The site on 5-carboxymethyl-2-hydroxymuconate isomerase poses a problem of mixed chemistry. Its helices and an adjoining loop set alanines and leucines beside acidic and other polar side chains, so a partner has to cover nonpolar surface while making up for the water it strips from polar groups.

Target sequence: MPHVILHHSDLDALGLTPERLVDAVFHGMEASELFDPNDIKVRVVPVSHYRNGRNNYSFIHAEARIMPGRTPAQKAAMSDLVLSAVQALDTPVASITVEVSDIDRACYAKAVTQESGVTLKA

Starting minibinder, 65 residues: MSFYAEVREHYAVARRLGDPRFVRIFALLLFGEDGTPIDDSRPISERTREVIRAAARQLLRRARQ

Predicted starting complex, target first:
Amino acid sequence: MPHVILHHSDLDALGLTPERLVDAVFHGMEASELFDPNDIKVRVVPVSHYRNGRNNYSFIHAEARIMPGRTPAQKAAMSDLVLSAVQALDTPVASITVEVSDIDRACYAKAVTQESGVTLKA
Amino acid sequence: MSFYAEVREHYAVARRLGDPRFVRIFALLLFGEDGTPIDDSRPISERTREVIRAAARQLLRRARQ
């Protein structure tokens, strides 16, 4: 863990590829120095039907789900870092938002399947 | 100038401007959760440097306003 899931409006209209968005968010999380980079998981979900305000403005929203135990200051800085990383893409998106939330450790399950070239903790 | 020396300068600027967003960003790299300094001999990837320098440029744009 962590898992970071983004929902976003049309990236082509923003001059942005999914790869650039994924990489920016990954490196924003990595820059916090709070995680093993091999545990950071980022993915994006395009949204074709949405309503934002009166003019239906464009958006990128990131949800970072992490294990409990980080302080409020650490979580706030993490959200600020991801926000800064997305802003650095210099796209005309109208709204960028980032949330950081703790998961319930007792309700989280993980299994690792051994494959060549992959080393993960169980 | 070392990466951590750069981050300390950015932290000082953020503190002087009273910008809590950038104070939190740069403090995360300088101090542990108890406020004690983090060991600054640890190597930092170029991608992390780029993210932090982009944040610093955002701060400097604020300083010009």

All structures and binding outcomes here are computed predictions, not measurements.

The binder meets the target through its second and third helices and the loop between them. Each step makes replacements in the parent, the best design so far.

## Step 1: G32K and E33G

Problem: What do G32K and E33G do to the binder's affinity?

Solution: They raise the predicted affinity, and both are carried forward. In the binder's loop, Lys32 grazes target Gln74, where glycine had no steady contact. Gly33 keeps the glutamate's faint contacts with target Thr71 and Gln74, but not Gly69. A more positive loop may suit this acidic site, though neither replacement is tested alone.

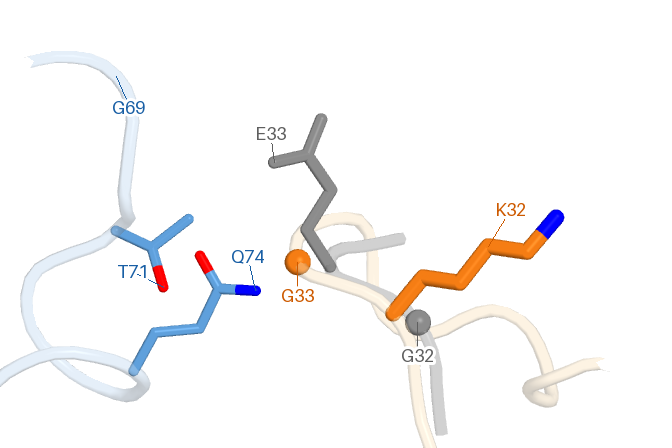
G32K and E33G near target Gly69, Thr71 and Gln74, with old side chains gray, new ones orange and target residues blue. Here and below, any dashes link polar atoms that lie close in one sampled model; some don't hold up in repeat predictions, and the text doesn't count them.

## Step 2: R21G, R24M, R47I and A54K

Problem: Is this variant a poorer binder than the parent?

Solution: Yes, it is predicted to be far poorer, and has no reliable bound position. In the parent, Arg21 hydrogen-bonds to target Ser84 and Gln87, Arg24 forms a salt bridge with target Asp80, and Arg47 hydrogen-bonds to target His27. Their replacements cannot make these bonds, which probably matters more than changing Ala54, a residue that only brushes target Ala88.

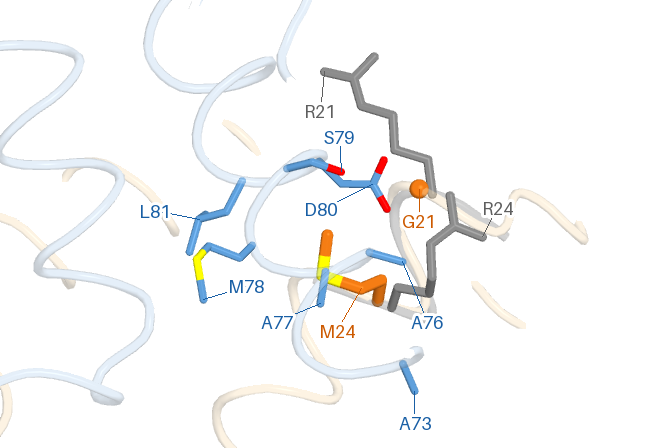
R21G and R24M laid onto the parent's pose, near target Ala76, Ala77, Asp80 and Leu81.

## Step 3: A55T and Q58L

Problem: How would you characterise the impact of this pair on the bound state?

Solution: The modelled bound state is greatly destabilised, and its geometry becomes uncertain. On the parent's third helix, Gln58 hydrogen-bonds to both backbone and side chain of target Ser84, which Ala55 lightly touches. Leucine cannot supply those bonds, and threonine may crowd the spot.

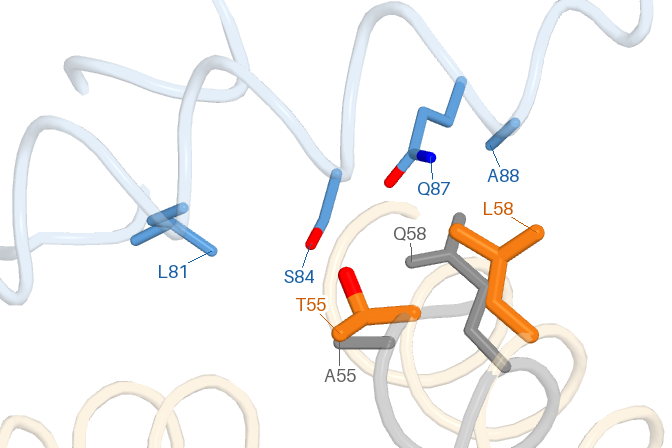
A55T and Q58L beside target Leu81, Ser84, Gln87 and Ala88.

## Step 4: L29F, R47A, V51F and L60R

Problem: Might these replacements make a weaker binder?

Solution: Yes, a much weaker one is predicted, with no trustworthy docking. The parent's Leu29 rests against target Glu33, and its Val51 against target His27 and Ala31. Phenylalanines may be too bulky there, while Ala47 cannot hydrogen-bond to target His27. Binder Leu60 has no steady contact to lose.

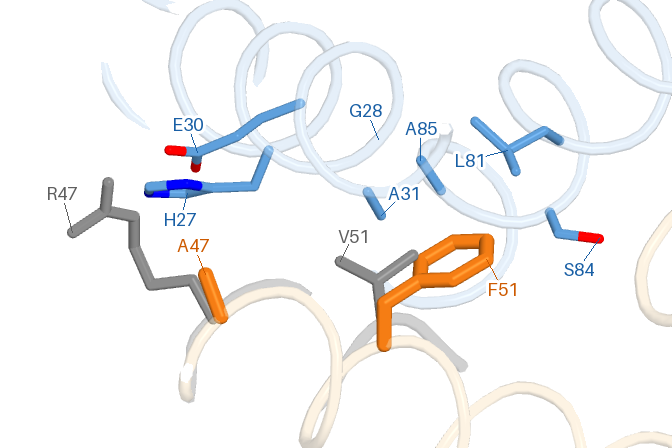
R47A and V51F near target His27, Gly28, Glu30 and Ala31.

## Step 5: R24L, G33V, R47L and T48H

Problem: Would the binder bind better or worse after these replacements?

Solution: Far worse, according to the prediction, which cannot place it with confidence. The leucines remove the groups that bond to target Asp80 and His27. Histidine adds bulk where binder Thr48 meets target Ala31, and valine may restrict the binder's loop near target Thr71 and Gln74. Any of these could contribute.

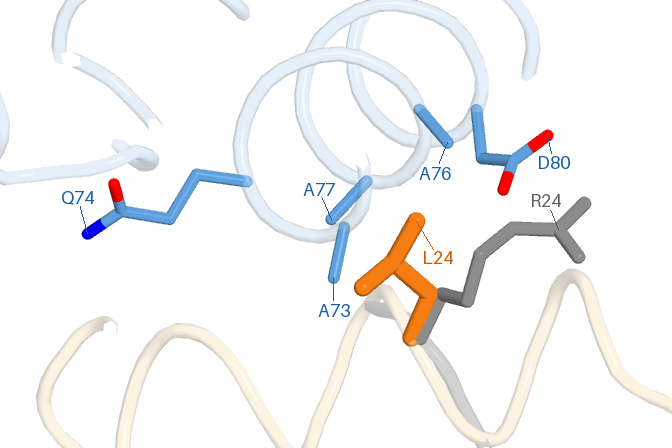
R24L superimposed on the parent's pose, near target Ala76, Ala77 and Asp80.

## Step 6: R24L

Problem: Can you tell whether binding gets worse or better with R24L alone?

Solution: Much worse is the prediction, so this replacement is enough to lose a well-defined complex. From the binder's second helix, Arg24 lies across target Ala76 and Ala77 and pairs its charge with Asp80. Leucine offers nonpolar surface but no charge, suggesting that the salt bridge matters.

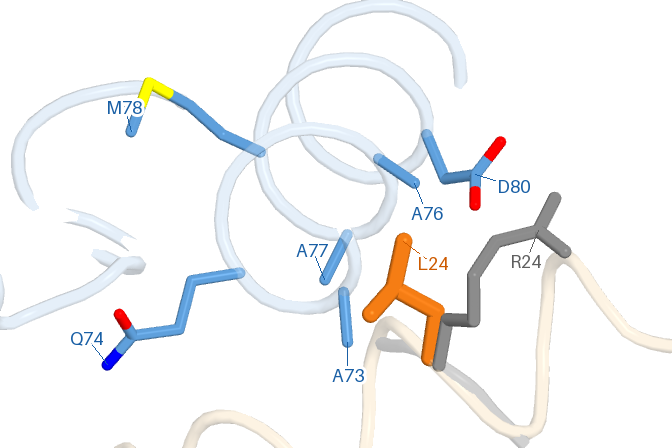
R24L laid onto the parent's pose, with target Ala76, Ala77, Met78 and Asp80.

## Step 7: R24E

Problem: What does R24E do to affinity?

Solution: It sharply lowers the predicted affinity, leaving no dependable bound structure. Glutamate would put a negative charge where the parent's arginine pairs with target Asp80. Taken with the leucine result, this suggests that the position needs positive charge, long reach or both.

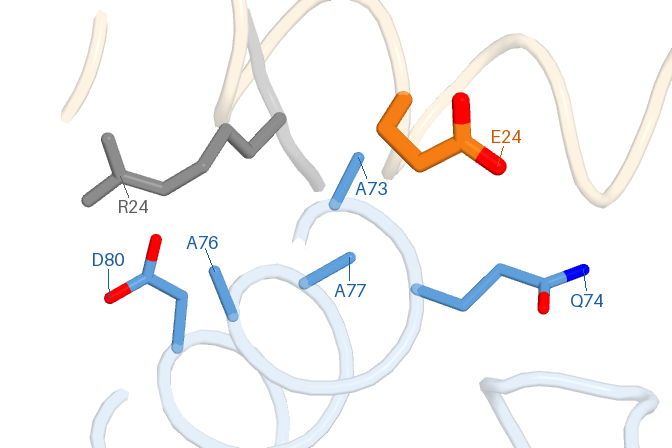
R24E beside target Ala76, Ala77 and Asp80.

## Step 8: R42Y and Q58Y

Problem: Is the double tyrosine variant a poorer binder than the parent?

Solution: Yes, far poorer in the prediction, with its placement unresolved. Arg42, in the parent's loop, packs against target Glu33 and forms a salt bridge that tyrosine cannot. At binder position 58, a rigid ring probably cannot copy glutamine's hydrogen bonds to target Ser84. The two effects are not separated.

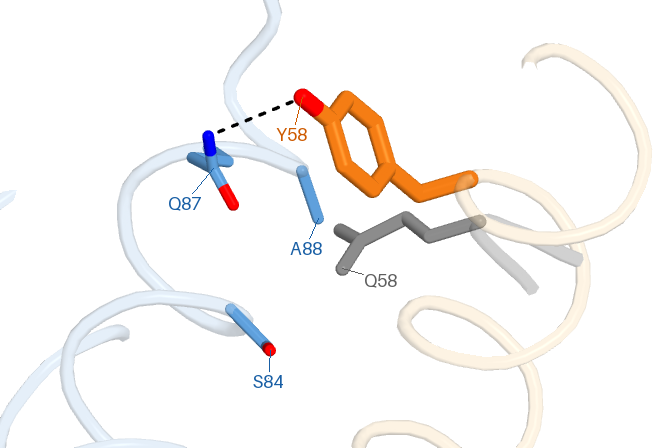
Q58Y near target Ser84, Gln87 and Ala88.

## Step 9: T48S

Problem: How would you describe the impact of T48S on the bound state?

Solution: The computed bound state is stabilised, and Ser48 joins the parent. On the binder's third helix, both threonine and serine sit against target Ala31, so the contacts do not explain the gain. Shedding a methyl group may ease a close fit.

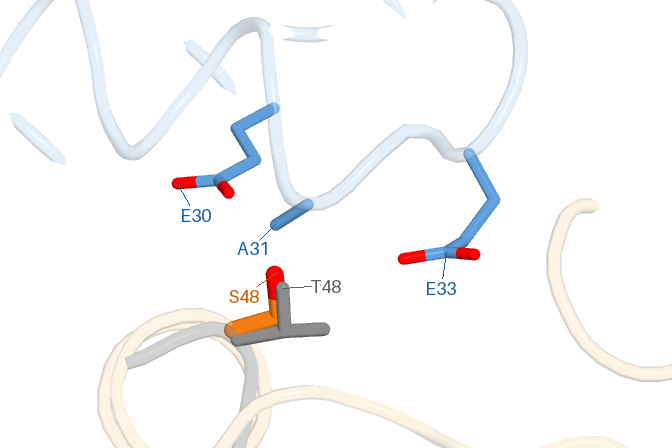
T48S beside target Glu30, Ala31 and Glu33.

## Step 10: R21L

Problem: Might R21L weaken the binder?

Solution: Yes, predicted binding is far weaker, and no clear binding mode emerges. Arg21, on the binder's second helix, lies along target Asp80 and Leu83 and hydrogen-bonds to Ser84 and Gln87. Leucine is shorter and lacks a polar tip, which probably suits this mostly polar patch badly.

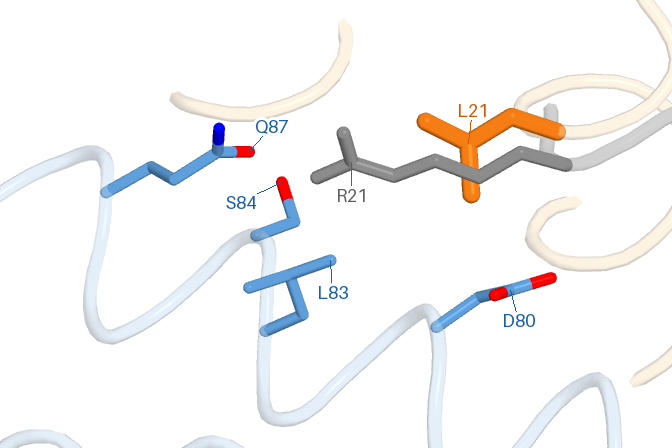
R21L with target Asp80, Leu83, Ser84 and Gln87.

## Step 11: R21K, L29Y, R42E and A55Y

Problem: Would binding be better or worse after these replacements?

Solution: It is expected to be much worse, and the complex is poorly defined. Binder Glu42 turns a salt bridge with target Glu33 into a likely repulsion. The tyrosines add bulk where the parent's Leu29 skims target Ala31 and Glu33 and its Ala55 skims target Ser84. Binder Lys21 keeps arginine's charge, but cannot be judged in this company.

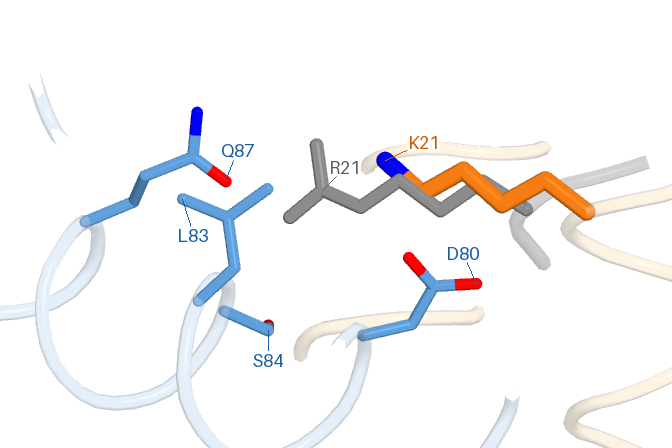
R21K near target Asp80, Leu83, Ser84 and Gln87.

## Step 12: R21Q, P43K, R47E and L60R

Problem: Can you tell whether this variant binds worse or better?

Solution: Most likely neither: predicted binding is about the same, and the parent stays. Binder Gln21 still leans on target Asp80 but loses arginine's other contacts. Binder Glu47 stays against target His27 without the hydrogen bond, and binder positions 43 and 60 have no steady contact before or after. The lost bonds seem dispensable here, unless the other replacements compensate.

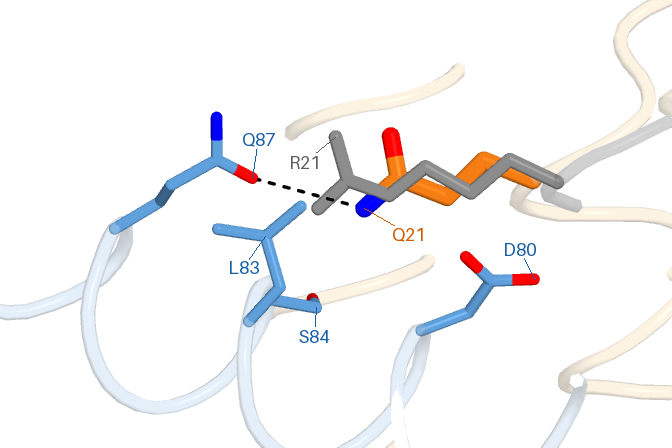
R21Q beside target Asp80, Leu83, Ser84 and Gln87.

## Step 13: R21S and L28A

Problem: What do R21S and L28A do to affinity?

Solution: They greatly lower the computed affinity, and the binder finds no convincing seat. Leu28, on the parent's second helix, nestles among target Ser32, Leu34, Gln74 and Ala77, where alanine would probably leave a gap. Serine is also likely too short to span target Asp80 to Gln87 as arginine does. Either could account for the loss.

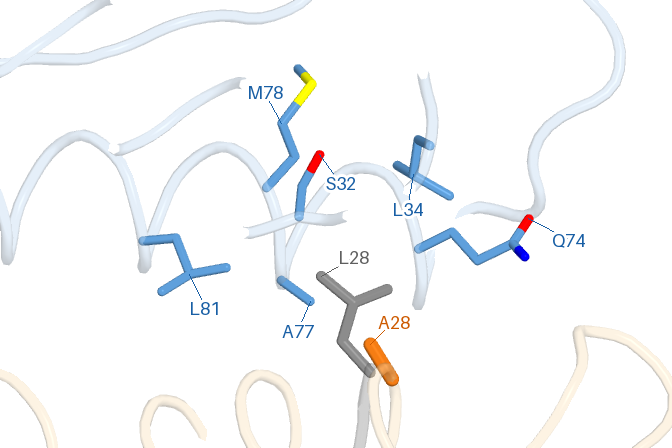
L28A among target Ser32, Leu34, Gln74 and Ala77.

## Step 14: Y4M and P20D

Problem: Is this variant a poorer binder than the parent?

Solution: No, it is predicted to be better, and both replacements are kept. Neither position has steady target contact before or after, although binder Arg42 gains packing against target Glu33. The contacts explain little. Met4 in the binder's first helix, or Asp20 in its second, may act through the fold.

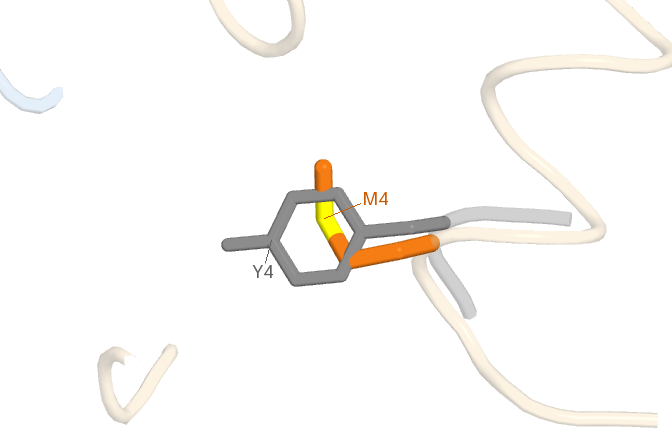
Y4M, with no target residue close enough to be drawn.

## Step 15: D39P, R42K, P43K and L60Y

Problem: How would you characterise the effect of these replacements on the bound state?

Solution: It is predicted to be stabilised, and all four enter the parent. Binder Lys42 both packs against target Glu33 and forms a salt bridge, whereas Arg42 by now only packs. Elsewhere, binder Ile52 gains contact with target Leu81. Binder position 43 still just grazes target Glu33, and positions 39 and 60 remain without steady contact. The loop may present its charge better, but the credit belongs to the group.

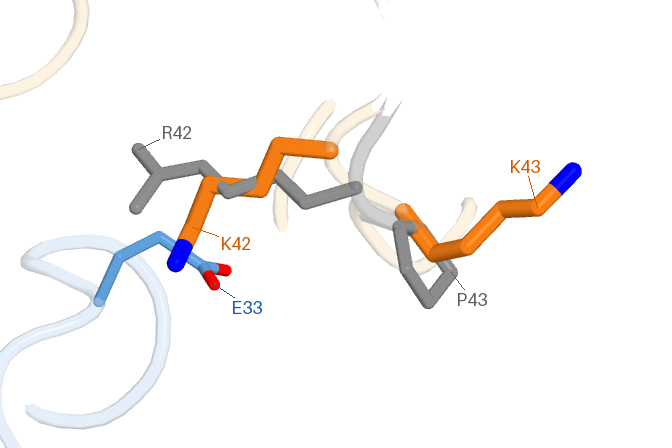
R42K and P43K beside target Glu33.

## Step 16: R21Q and S48T

Problem: Might this pair make the binder weaker?

Solution: Yes, it is predicted to be weaker, and the parent stays. Binder Gln21 keeps the hydrogen bond to target Gln87 and adds one to the Asp80 backbone, but loses contact with Leu83. Binder Thr48, like serine, meets target Ala31. Elsewhere, binder Arg47 loses its bond to target His27, and binder Ile52 leaves target Leu81. Reversing step 9 plausibly contributes.

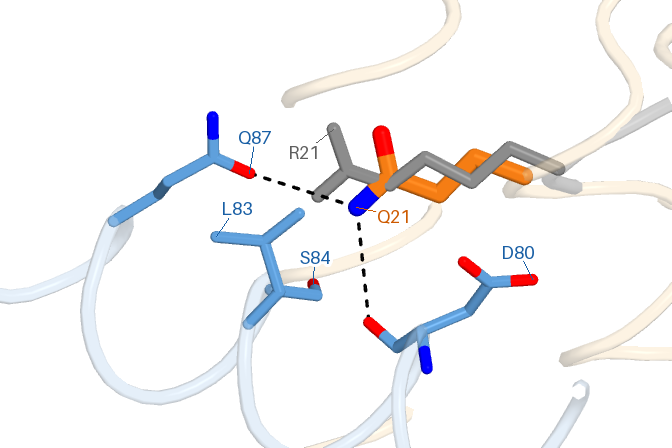
R21Q with target Asp80, Leu83, Ser84 and Gln87.

## Step 17: R21V and S48M

Problem: Would the binder bind better or worse after R21V and S48M?

Solution: Far worse, as modelled, with no settled arrangement on the target. Valine cannot make arginine's hydrogen bond to target Gln87, echoing the leucine in step 10. Methionine may also be too large for the space that serine occupies against target Ala31.

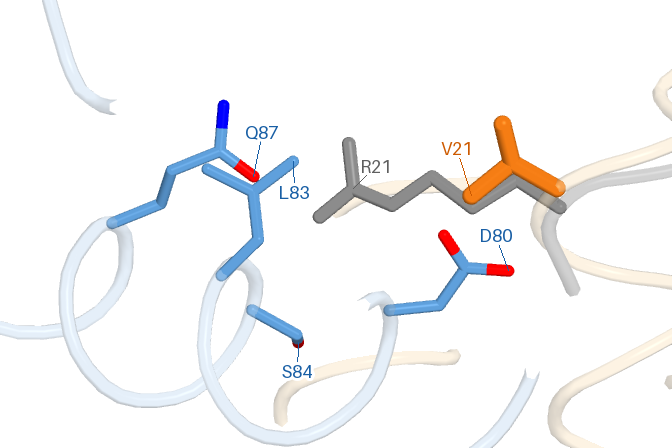
R21V near target Asp80, Leu83, Ser84 and Gln87.

## What the target asks of a binder

The best design comes from step 15 and is predicted to bind far better than the start. It carries Y4M, P20D, G32K, E33G, D39P, R42K, P43K, T48S and L60Y.

Final sequence: MSFMAEVREHYAVARRLGDDRFVRIFALLLFKGDGTPIPDSKKISERSREVIRAAARQLYRRARQ

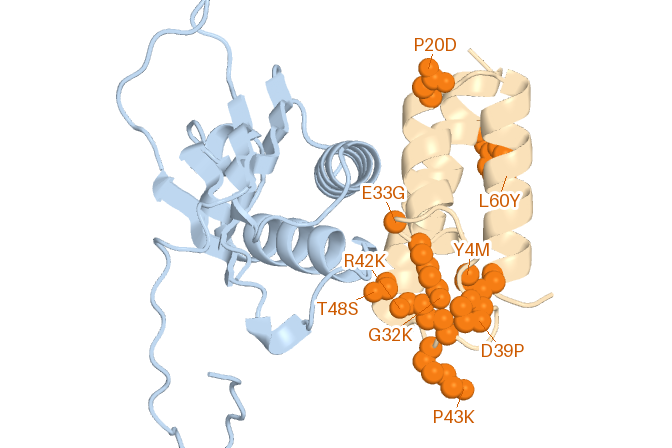
The final complex, with the target pale blue, the binder pale orange and side chains that differ from the start as orange spheres.

On the binder's second helix, the predictions favor arginine at 24, paired with target Asp80, and a long polar side chain at 21, preferably arginine, although glutamine is tolerated in one combination. Binder Ile25, Leu28, Leu29, Ile44, Val51 and Ile52 supply the nonpolar packing, though none is varied alone.

In the binder's loop, they favor a positive residue at 42 facing target Glu33, and lysine with glycine at 32 and 33. On its third helix, they favor a small serine at 48 against target Ala31 and keeping glutamine at 58 for target Ser84. Binder Arg47 bonds to target His27 but appears more negotiable.

The predictions argue most directly against leucine at binder position 21 or 24 and glutamate at 24. Less certainly, because the evidence comes from combined replacements, they discourage an acid at 42, a smaller residue at 28, and bulky side chains at 29, 48, 51, 55 or 58.